Q: What are the target and the starting binder?

A: The target is translation initiation factor eIF-2B from the Bacteroidota/Chlorobiota group, possibly a single domain of it: MTLKKTTTKSIQLNQILTNKLLGSSELVRLLNDYFLSIYKNKSEFELSIQSAKLKLGHFADVNNYLKRLSIEQNNEISLSYFLKNYSSAQKERVEIIFAGLYPEIKNMDTVMTLSRSGTVLEVLKVWHKKNKKIKVIVCESRPKYEGRLMAESLAKAGIQVELITDAMMSLLYDRVDAAIIGADSILKNGNIVNKAGSKSLALLCKEYKKPFYVVTARSKFSTTKEFKPKKENPKEVFNKKFSNLSVANIYFEEIDKKFITKIYTD

The starting design is an 85-residue minibinder: GIKDILKEFKKNLIILFKFYKKRFLELLELFEYQFKEQYKNGSPEGIKLLIKLFFRLVKRNIKTFLKEVIKLIIEFIKKIFKKSK

Predicted structure:
Amino acid sequence: MTLKKTTTKSIQLNQILTNKLLGSSELVRLLNDYFLSIYKNKSEFELSIQSAKLKLGHFADVNNYLKRLSIEQNNEISLSYFLKNYSSAQKERVEIIFAGLYPEIKNMDTVMTLSRSGTVLEVLKVWHKKNKKIKVIVCESRPKYEGRLMAESLAKAGIQVELITDAMMSLLYDRVDAAIIGADSILKNGNIVNKAGSKSLALLCKEYKKPFYVVTARSKFSTTKEFKPKKENPKEVFNKKFSNLSVANIYFEEIDKKFITKIYTD
Amino acid sequence: GIKDILKEFKKNLIILFKFYKKRFLELLELFEYQFKEQYKNGSPEGIKLLIKLFFRLVKRNIKTFLKEVIKLIIEFIKKIFKKSK
């Protein structure tokens, strides 16, 4: 049975705006493909920018991208050049990040990651082009399971991948050469914010004396020095209530810079 | 008229040049940062990789720019021949 899978042009704006599984950098890539397909229709373009700002403007990457589109829309030719060159410019930035990281990892073949960082995914694809034997161990990343999507993306790229539960990271870590994770943000004090589980991985790297690398976009640098954890829907963890049972759900944690071997950005 | 066609060609060429100039300057800023980091780390292997990458990306950006200039020239010529008929 042949799956009907069309080009990125067939992705509807509403599917992008309501997507709750992809990271912001991937959402920007999908938005760019959409806008490239409709930019000559000025009224649709303007309405779609406003819709995207409303639904996704809270992501720094998306907001910055949409601001750039608003500037370029004043001239259709300039807008066309921006839209056509966006994907290749992002690939150039990934190659630059990888060039910084590669001397450290060139003799490695097995790394652990968690969650779903678009930057990490693209860097691993570039590494795979140079070394077909790399293996990636991905923690599934409860409660949202972003790691399952990461593992699927890696497998589709032909990369050897092993998907594990979050609790299994220490069980397998003696087989791992390094950790490579993304960051939701980099704070002014040098600490990073990333998916819960990142600190446990950092502690494992310290115990096993293995490097802990962070790969992220420069847009993730925050103007604040502090991170405040946000309580999330407890039903995602456990959907029953007892008067003597409390359920906690926090997606993100701060990792002290002392655990970070190096941060690689564009 | 022909005066309008020439005016539009000059306008589009200026826009193209400004766009690719800005893109090239952004590339230089990215590589300046990366060279400083690799120099600070004392990584001659990393510096070699960055130099090779820099020239590859410059070549690719020049090739893309020239392709767009050729497209503008072809469109200009097509409009002139269409007008002259």

Q: Where do they meet?

A: Two binder helices lie across a mostly helical site. Helix 1 runs from the target's Ile77, Tyr81 and Phe82, past Ile96, to Arg218 and Thr265. Helix 2 meets the target's Lys106, Ala99, Ile96, Glu95 and Glu92, and also reaches Tyr81. All structures and effects here are computed predictions, not measurements. Each variant is made from the best design so far, called the template.

Q: What happens with S43A and E68Q?

A: This variant is predicted to bind worse. In the binder's loop, Ala43 rests against the target's Pro103, which serine only grazed. On helix 2, however, Gln68 gives up the contact that Glu68 made with the target's Tyr81. That loss may outweigh the gain, though the edits are not separated. The starting design remains the template.

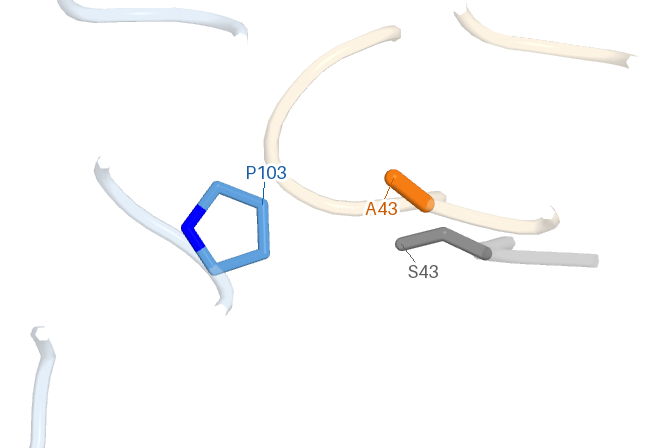
S43A beside the target's Pro103, with the old side chain gray, the new one orange and the target blue. Throughout, dashed lines are the polar contacts of just the one model drawn; the description keeps to bonds found in a majority of the models.

Q: How about L49N with T64R?

A: The pair is expected to enhance affinity, and both edits enter the template. On helix 2, Thr64 hardly reached the target's Asn85, whereas the long, positive Arg64 forms a salt bridge with its Glu92. Asn49 loses most of leucine's packing against the target's Tyr102 and Pro103. Elsewhere, binder Glu29 pairs with target Arg218, while binder Arg23 loses its hydrogen bonds to target Asn85 and Ser88. The new charge pairs plausibly repay the losses.

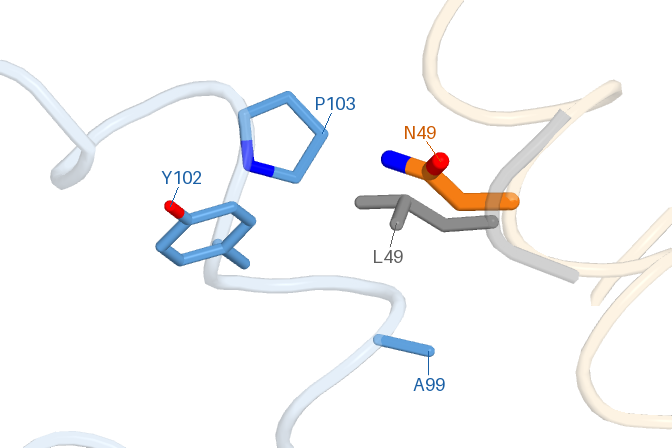
L49N near the target's Ala99, Tyr102 and Pro103.

Q: And L16A with Y39A?

A: This variant comes out ahead in the prediction and becomes the template. Both edits trim helix 1. Ala16 still touches the target's Tyr81, as leucine did, and that ring gains packing from binder Ile15 and a hydrogen bond from binder Glu68. Perhaps the smaller side chain lets its neighbors close in. Position 39 has no lasting target contact before or after, but an indirect contribution is possible.

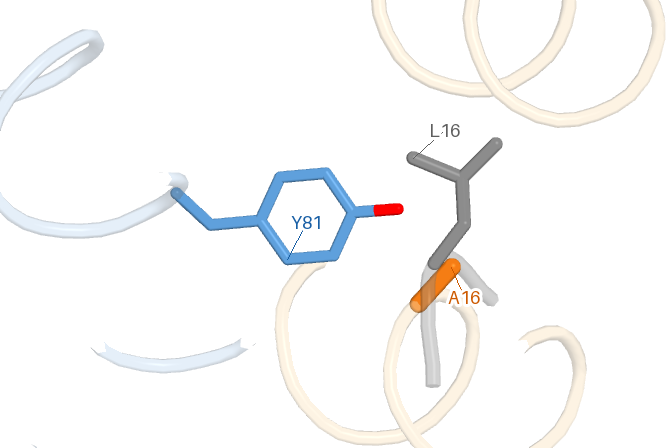
L16A next to the target's Tyr81.

Q: What do L50H and R64K do?

A: They make the design more likely to bind, by the model, and both are carried forward. On helix 2, Leu50 only brushed the target's Ala99. His50 sits against it and hydrogen-bonds to the backbone of target Ile96, which a leucine side chain cannot do. Lys64 trades arginine's salt bridge to the target's Glu92 for hydrogen bonds to its Asn85 and Ser88. Binder Asn49 also gains a bond to the backbone of target Ala99, suggesting that this stretch suits polar partners.

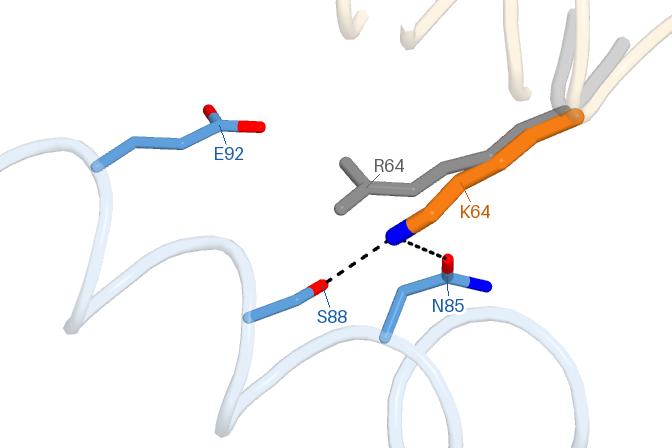
R64K with the target's Asn85, Ser88 and Glu92.

Q: What about L57H and K67E?

A: Together they are expected to reduce affinity, so the template stands. On helix 2, His57 keeps leucine's contacts with the target's Glu92 and Ile96 and adds a hydrogen bond to its Glu95. Meanwhile, binder Arg56 loses its salt bridge to that same glutamate, which may be a poor exchange. Neither lysine nor glutamate at binder position 67 engages the target steadily.

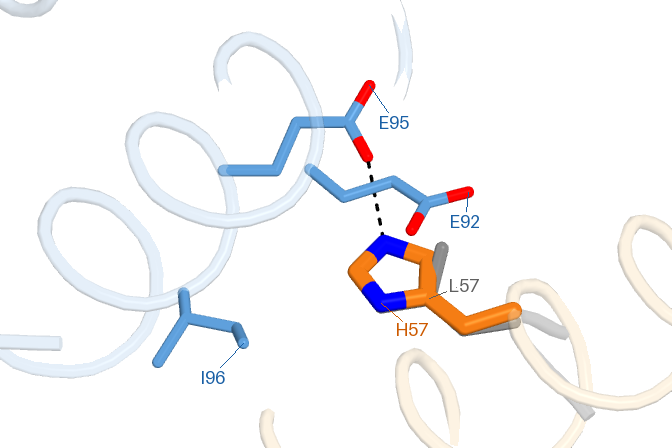
L57H among the target's Glu92, Glu95 and Ile96.

Q: Suppose L57H comes with L30S instead?

A: That variant falls behind the template in the prediction. On helix 1, Leu30 lay against the target's Arg93 and Ile96, but the small, polar serine scarcely reaches the surface. Binder Phe31 loses contact with target Ile96 too, so thinner hydrophobic cover is a likely cost. His57 again bonds to target Glu95 as the binder's Arg56 bridge disappears.

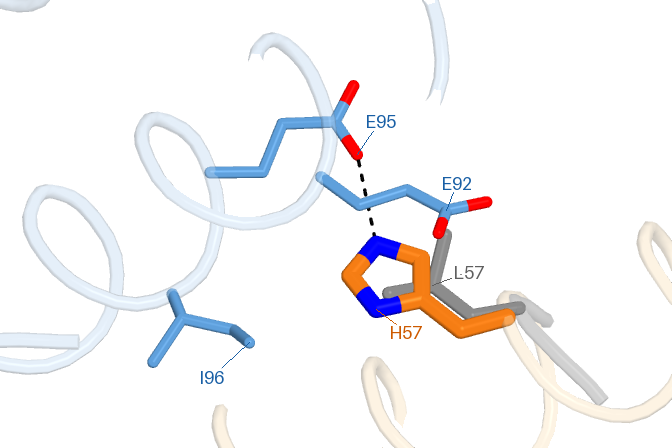
L57H facing the target's Glu92, Glu95 and Ile96.

Q: And A16H together with L57H?

A: The combination is predicted to be harmful and is not kept. His16 adds a hydrogen bond to the target's Tyr81, but binder Glu68 loses its own. His57 repeats its exchange at target Glu95. All three variants containing L57H lose the binder's Arg56 bridge and fare worse, which casts suspicion on that edit, although it never appears alone.

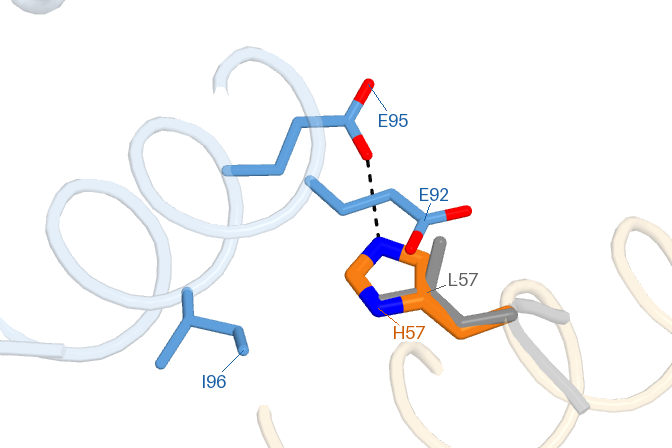
L57H and the target residues Glu92, Glu95 and Ile96.

Q: How do H50L and E68D fare?

A: By the model, this variant is less likely to bind than the template. Restoring Leu50 removes the hydrogen bond to the target's Ile96 backbone, and binder Asn49 loses its bond to target Ala99. Asp68, one carbon shorter than glutamate, still touches the target's Tyr81 but no longer hydrogen-bonds to it. Either edit could account for the decline.

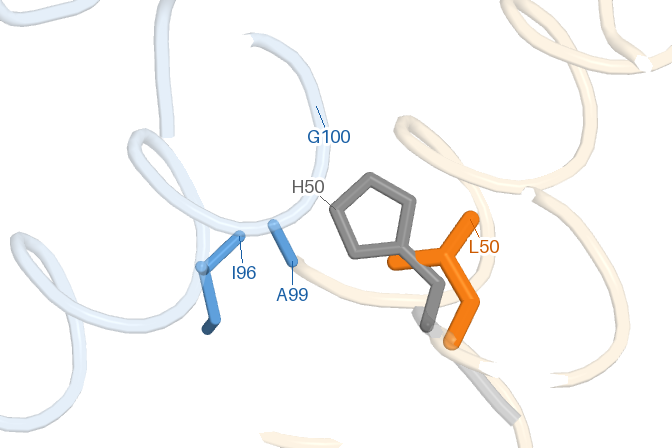
H50L beside the target's Ile96, Ala99 and Gly100.

Q: What is the effect of N12F with F19K?

A: It is predicted to bind far worse. On helix 1, Phe19 spanned the target's Tyr81, Phe82 and Asn85, while Lys19 retains only Tyr81. Binder Ile15 and Ala16 also come away from that tyrosine. Phe12 makes fuller contact with the target's Ile77 than asparagine did, but this apparently cannot offset replacing a ring with a charge in an aromatic patch.

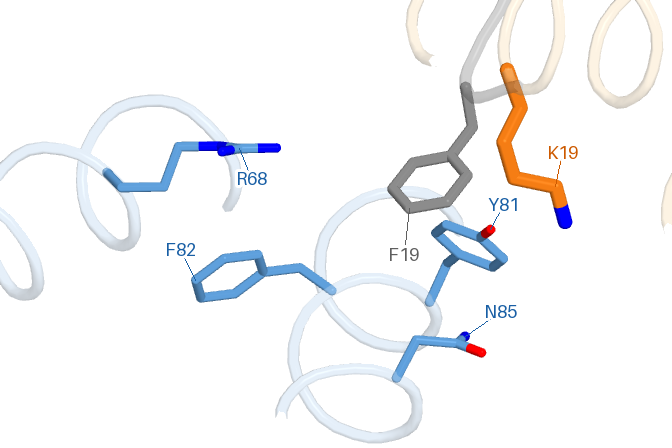
F19K with the target's Arg68, Tyr81, Phe82 and Asn85.

Q: What about L30V and E68Q?

A: These edits are expected to reduce affinity. The shorter Val30 holds on to the target's Ile96 but, unlike leucine, misses its Arg93. Here Gln68 preserves both the packing and the hydrogen bond with target Tyr81. The contacts therefore point toward position 30, though removing the charge at 68 may matter too.

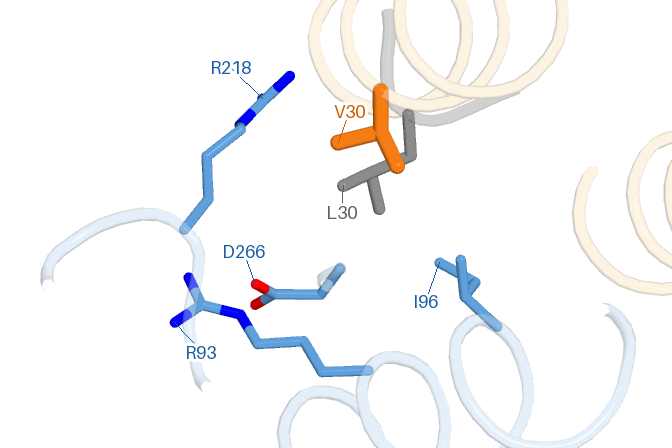
L30V near the target's Arg93, Ile96, Arg218 and Asp266.

Q: And E29L with E45V?

A: The prediction puts this variant behind the template. Glu29 on helix 1 formed a salt bridge with the target's Arg218, which Leu29 merely skims. Glu45 on helix 2 paired with the target's Lys106, whereas Val45 keeps only the contact with its Pro103. Hydrocarbon side chains cannot complement these positive charges, which probably explains the result.

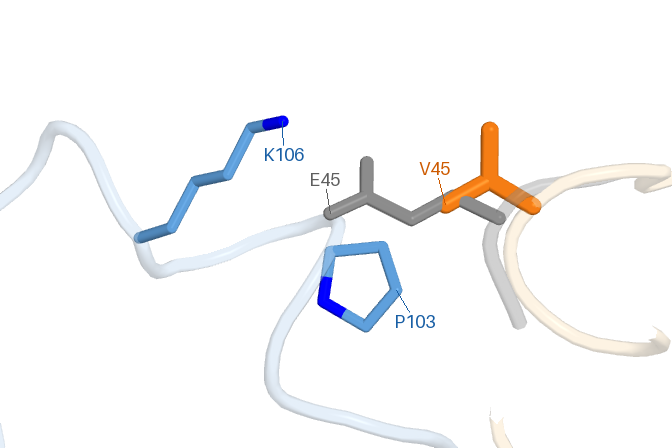
E45V next to the target's Pro103 and Lys106.

Q: How does Y33D with E45K turn out?

A: It is much less likely to bind, by the model. On helix 1, Asp33 loses tyrosine's hydrogen bond to the target's Thr265. It gains a salt bridge with target Arg218, but binder Glu29 loses that same pairing. Lys45 puts a positive charge beside the target's Lys106, presumably turning attraction into repulsion.

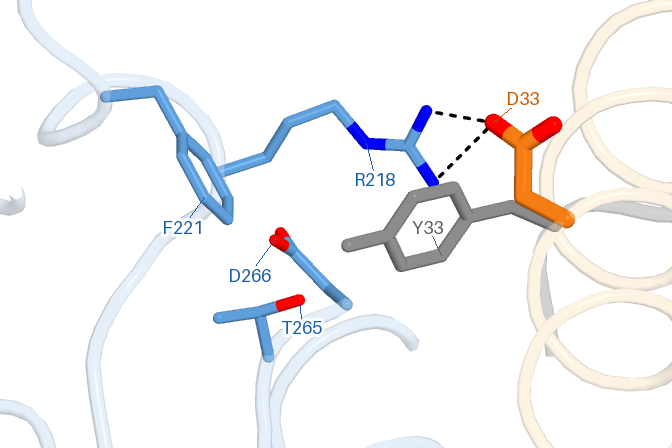
Y33D with the target's Arg218, Phe221, Thr265 and Asp266.

Q: What do F19Y and R56K change?

A: The pair is predicted to be harmless but no real help, so the template is unchanged. Tyr19 stays against the target's Tyr81 and Asn85, though not its Phe82. Lys56 fails to keep arginine's salt bridge to target Glu95, while binder Lys22 gains one with target Glu72. These shifts may cancel, and they suggest that losing the binder's Arg56 bridge need not be the whole explanation for the L57H variants.

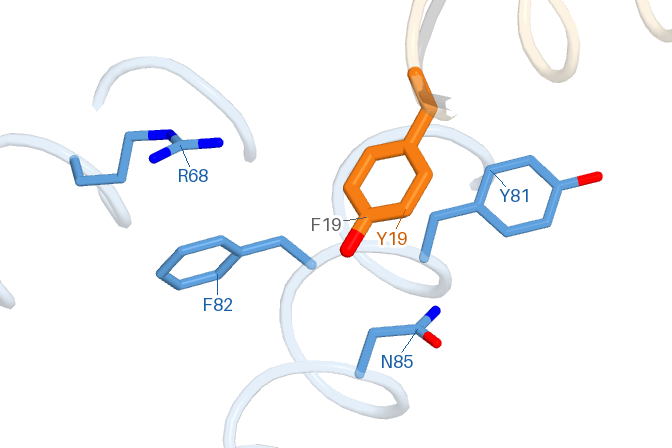
F19Y beside the target's Arg68, Tyr81, Phe82 and Asn85.

Q: What happens with I15D and Y33E?

A: They are expected to reduce affinity sharply. Ile15 on helix 1 covered the target's Ile77, Ser78 and Tyr81, and Asp15 keeps just Ile77. A carboxylate is probably ill suited to that largely nonpolar patch. Glu33 still lies along the target's Arg218 but lacks tyrosine's bond to its Thr265, and the binder's Glu29 salt bridge is lost again.

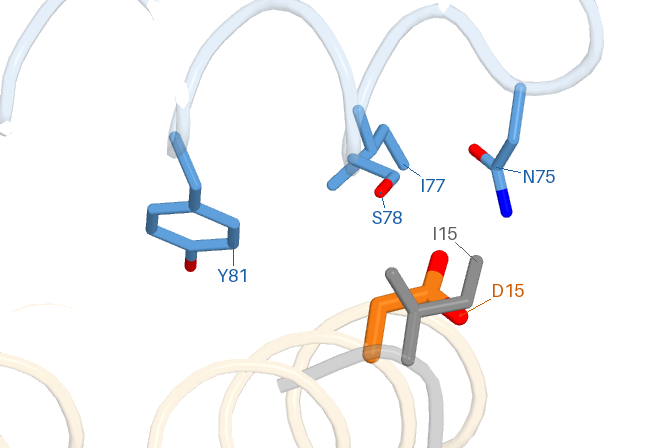
I15D near the target's Asn75, Ile77, Ser78 and Tyr81.

Q: And A16K with E68V?

A: This variant comes out far behind in the prediction. Binder Ala16 and Glu68 both leaned on the target's Tyr81, with the glutamate adding a hydrogen bond. Lys16 and Val68 make only glancing contact, and binder Ile15 slips off target Ser78 and Tyr81. Both helices seem to lose their hold on that ring at once.

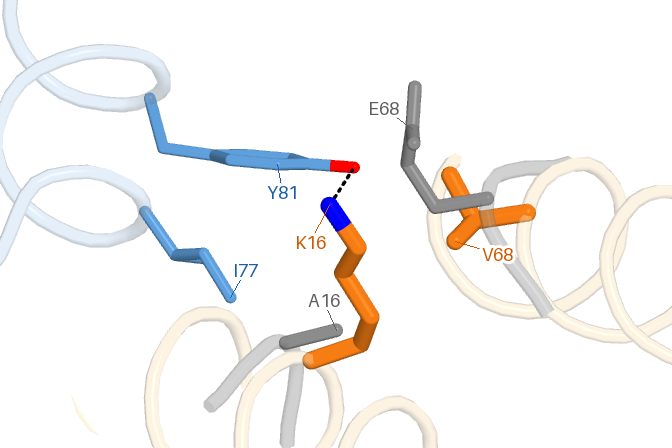
A16K and E68V with the target's Ile77 and Tyr81.

Q: Which design is best overall?

A: It is the template carrying L16A, Y39A, L49N, L50H and T64K relative to the start. It is predicted to bind far better than the starting design, with a confidently modelled interface. Its sequence is: GIKDILKEFKKNLIIAFKFYKKRFLELLELFEYQFKEQAKNGSPEGIKNHIKLFFRLVKRNIKKFLKEVIKLIIEFIKKIFKKSK

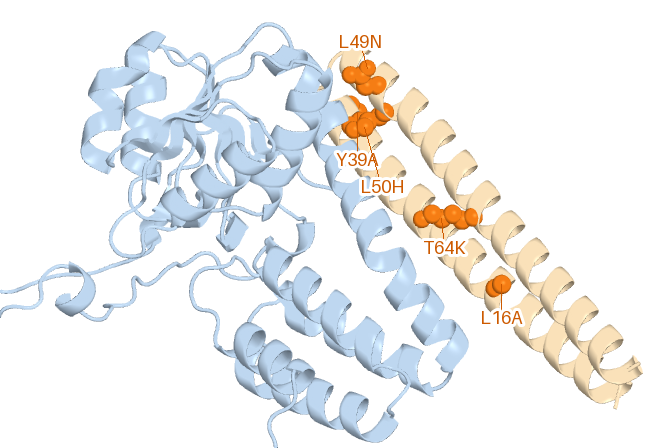
The whole final complex, with the target pale blue, the binder pale orange and side chains that differ from the start as orange spheres.

Q: So what does this target want from a binder?

A: Since the edits come in pairs, preferences at single positions are inferences. Around the target's Tyr81, the predictions favor a binder with hydrophobic Ile15, small Ala16, an aromatic ring at 19 and a hydrogen-bonding partner with the reach of Glu68. Over the target's Ile96, they favor keeping binder Leu30 and Leu57.

They also favor well-placed polar groups: binder Asn49 and His50 toward the target backbone at Ala99 and Ile96, binder Lys64 toward target Asn85 and Ser88, and binder Tyr33 toward target Thr265. Acidic side chains at binder positions 29 and 45 complement the target's Arg218 and Lys106.

On the binder, the predictions disfavor charges at 15, 16 or 19, shorter side chains at 30, acids at 33, a positive charge at 45 and histidine at 57. They give little reason to add a hydrogen bond or salt bridge that merely takes a partner from another binder residue.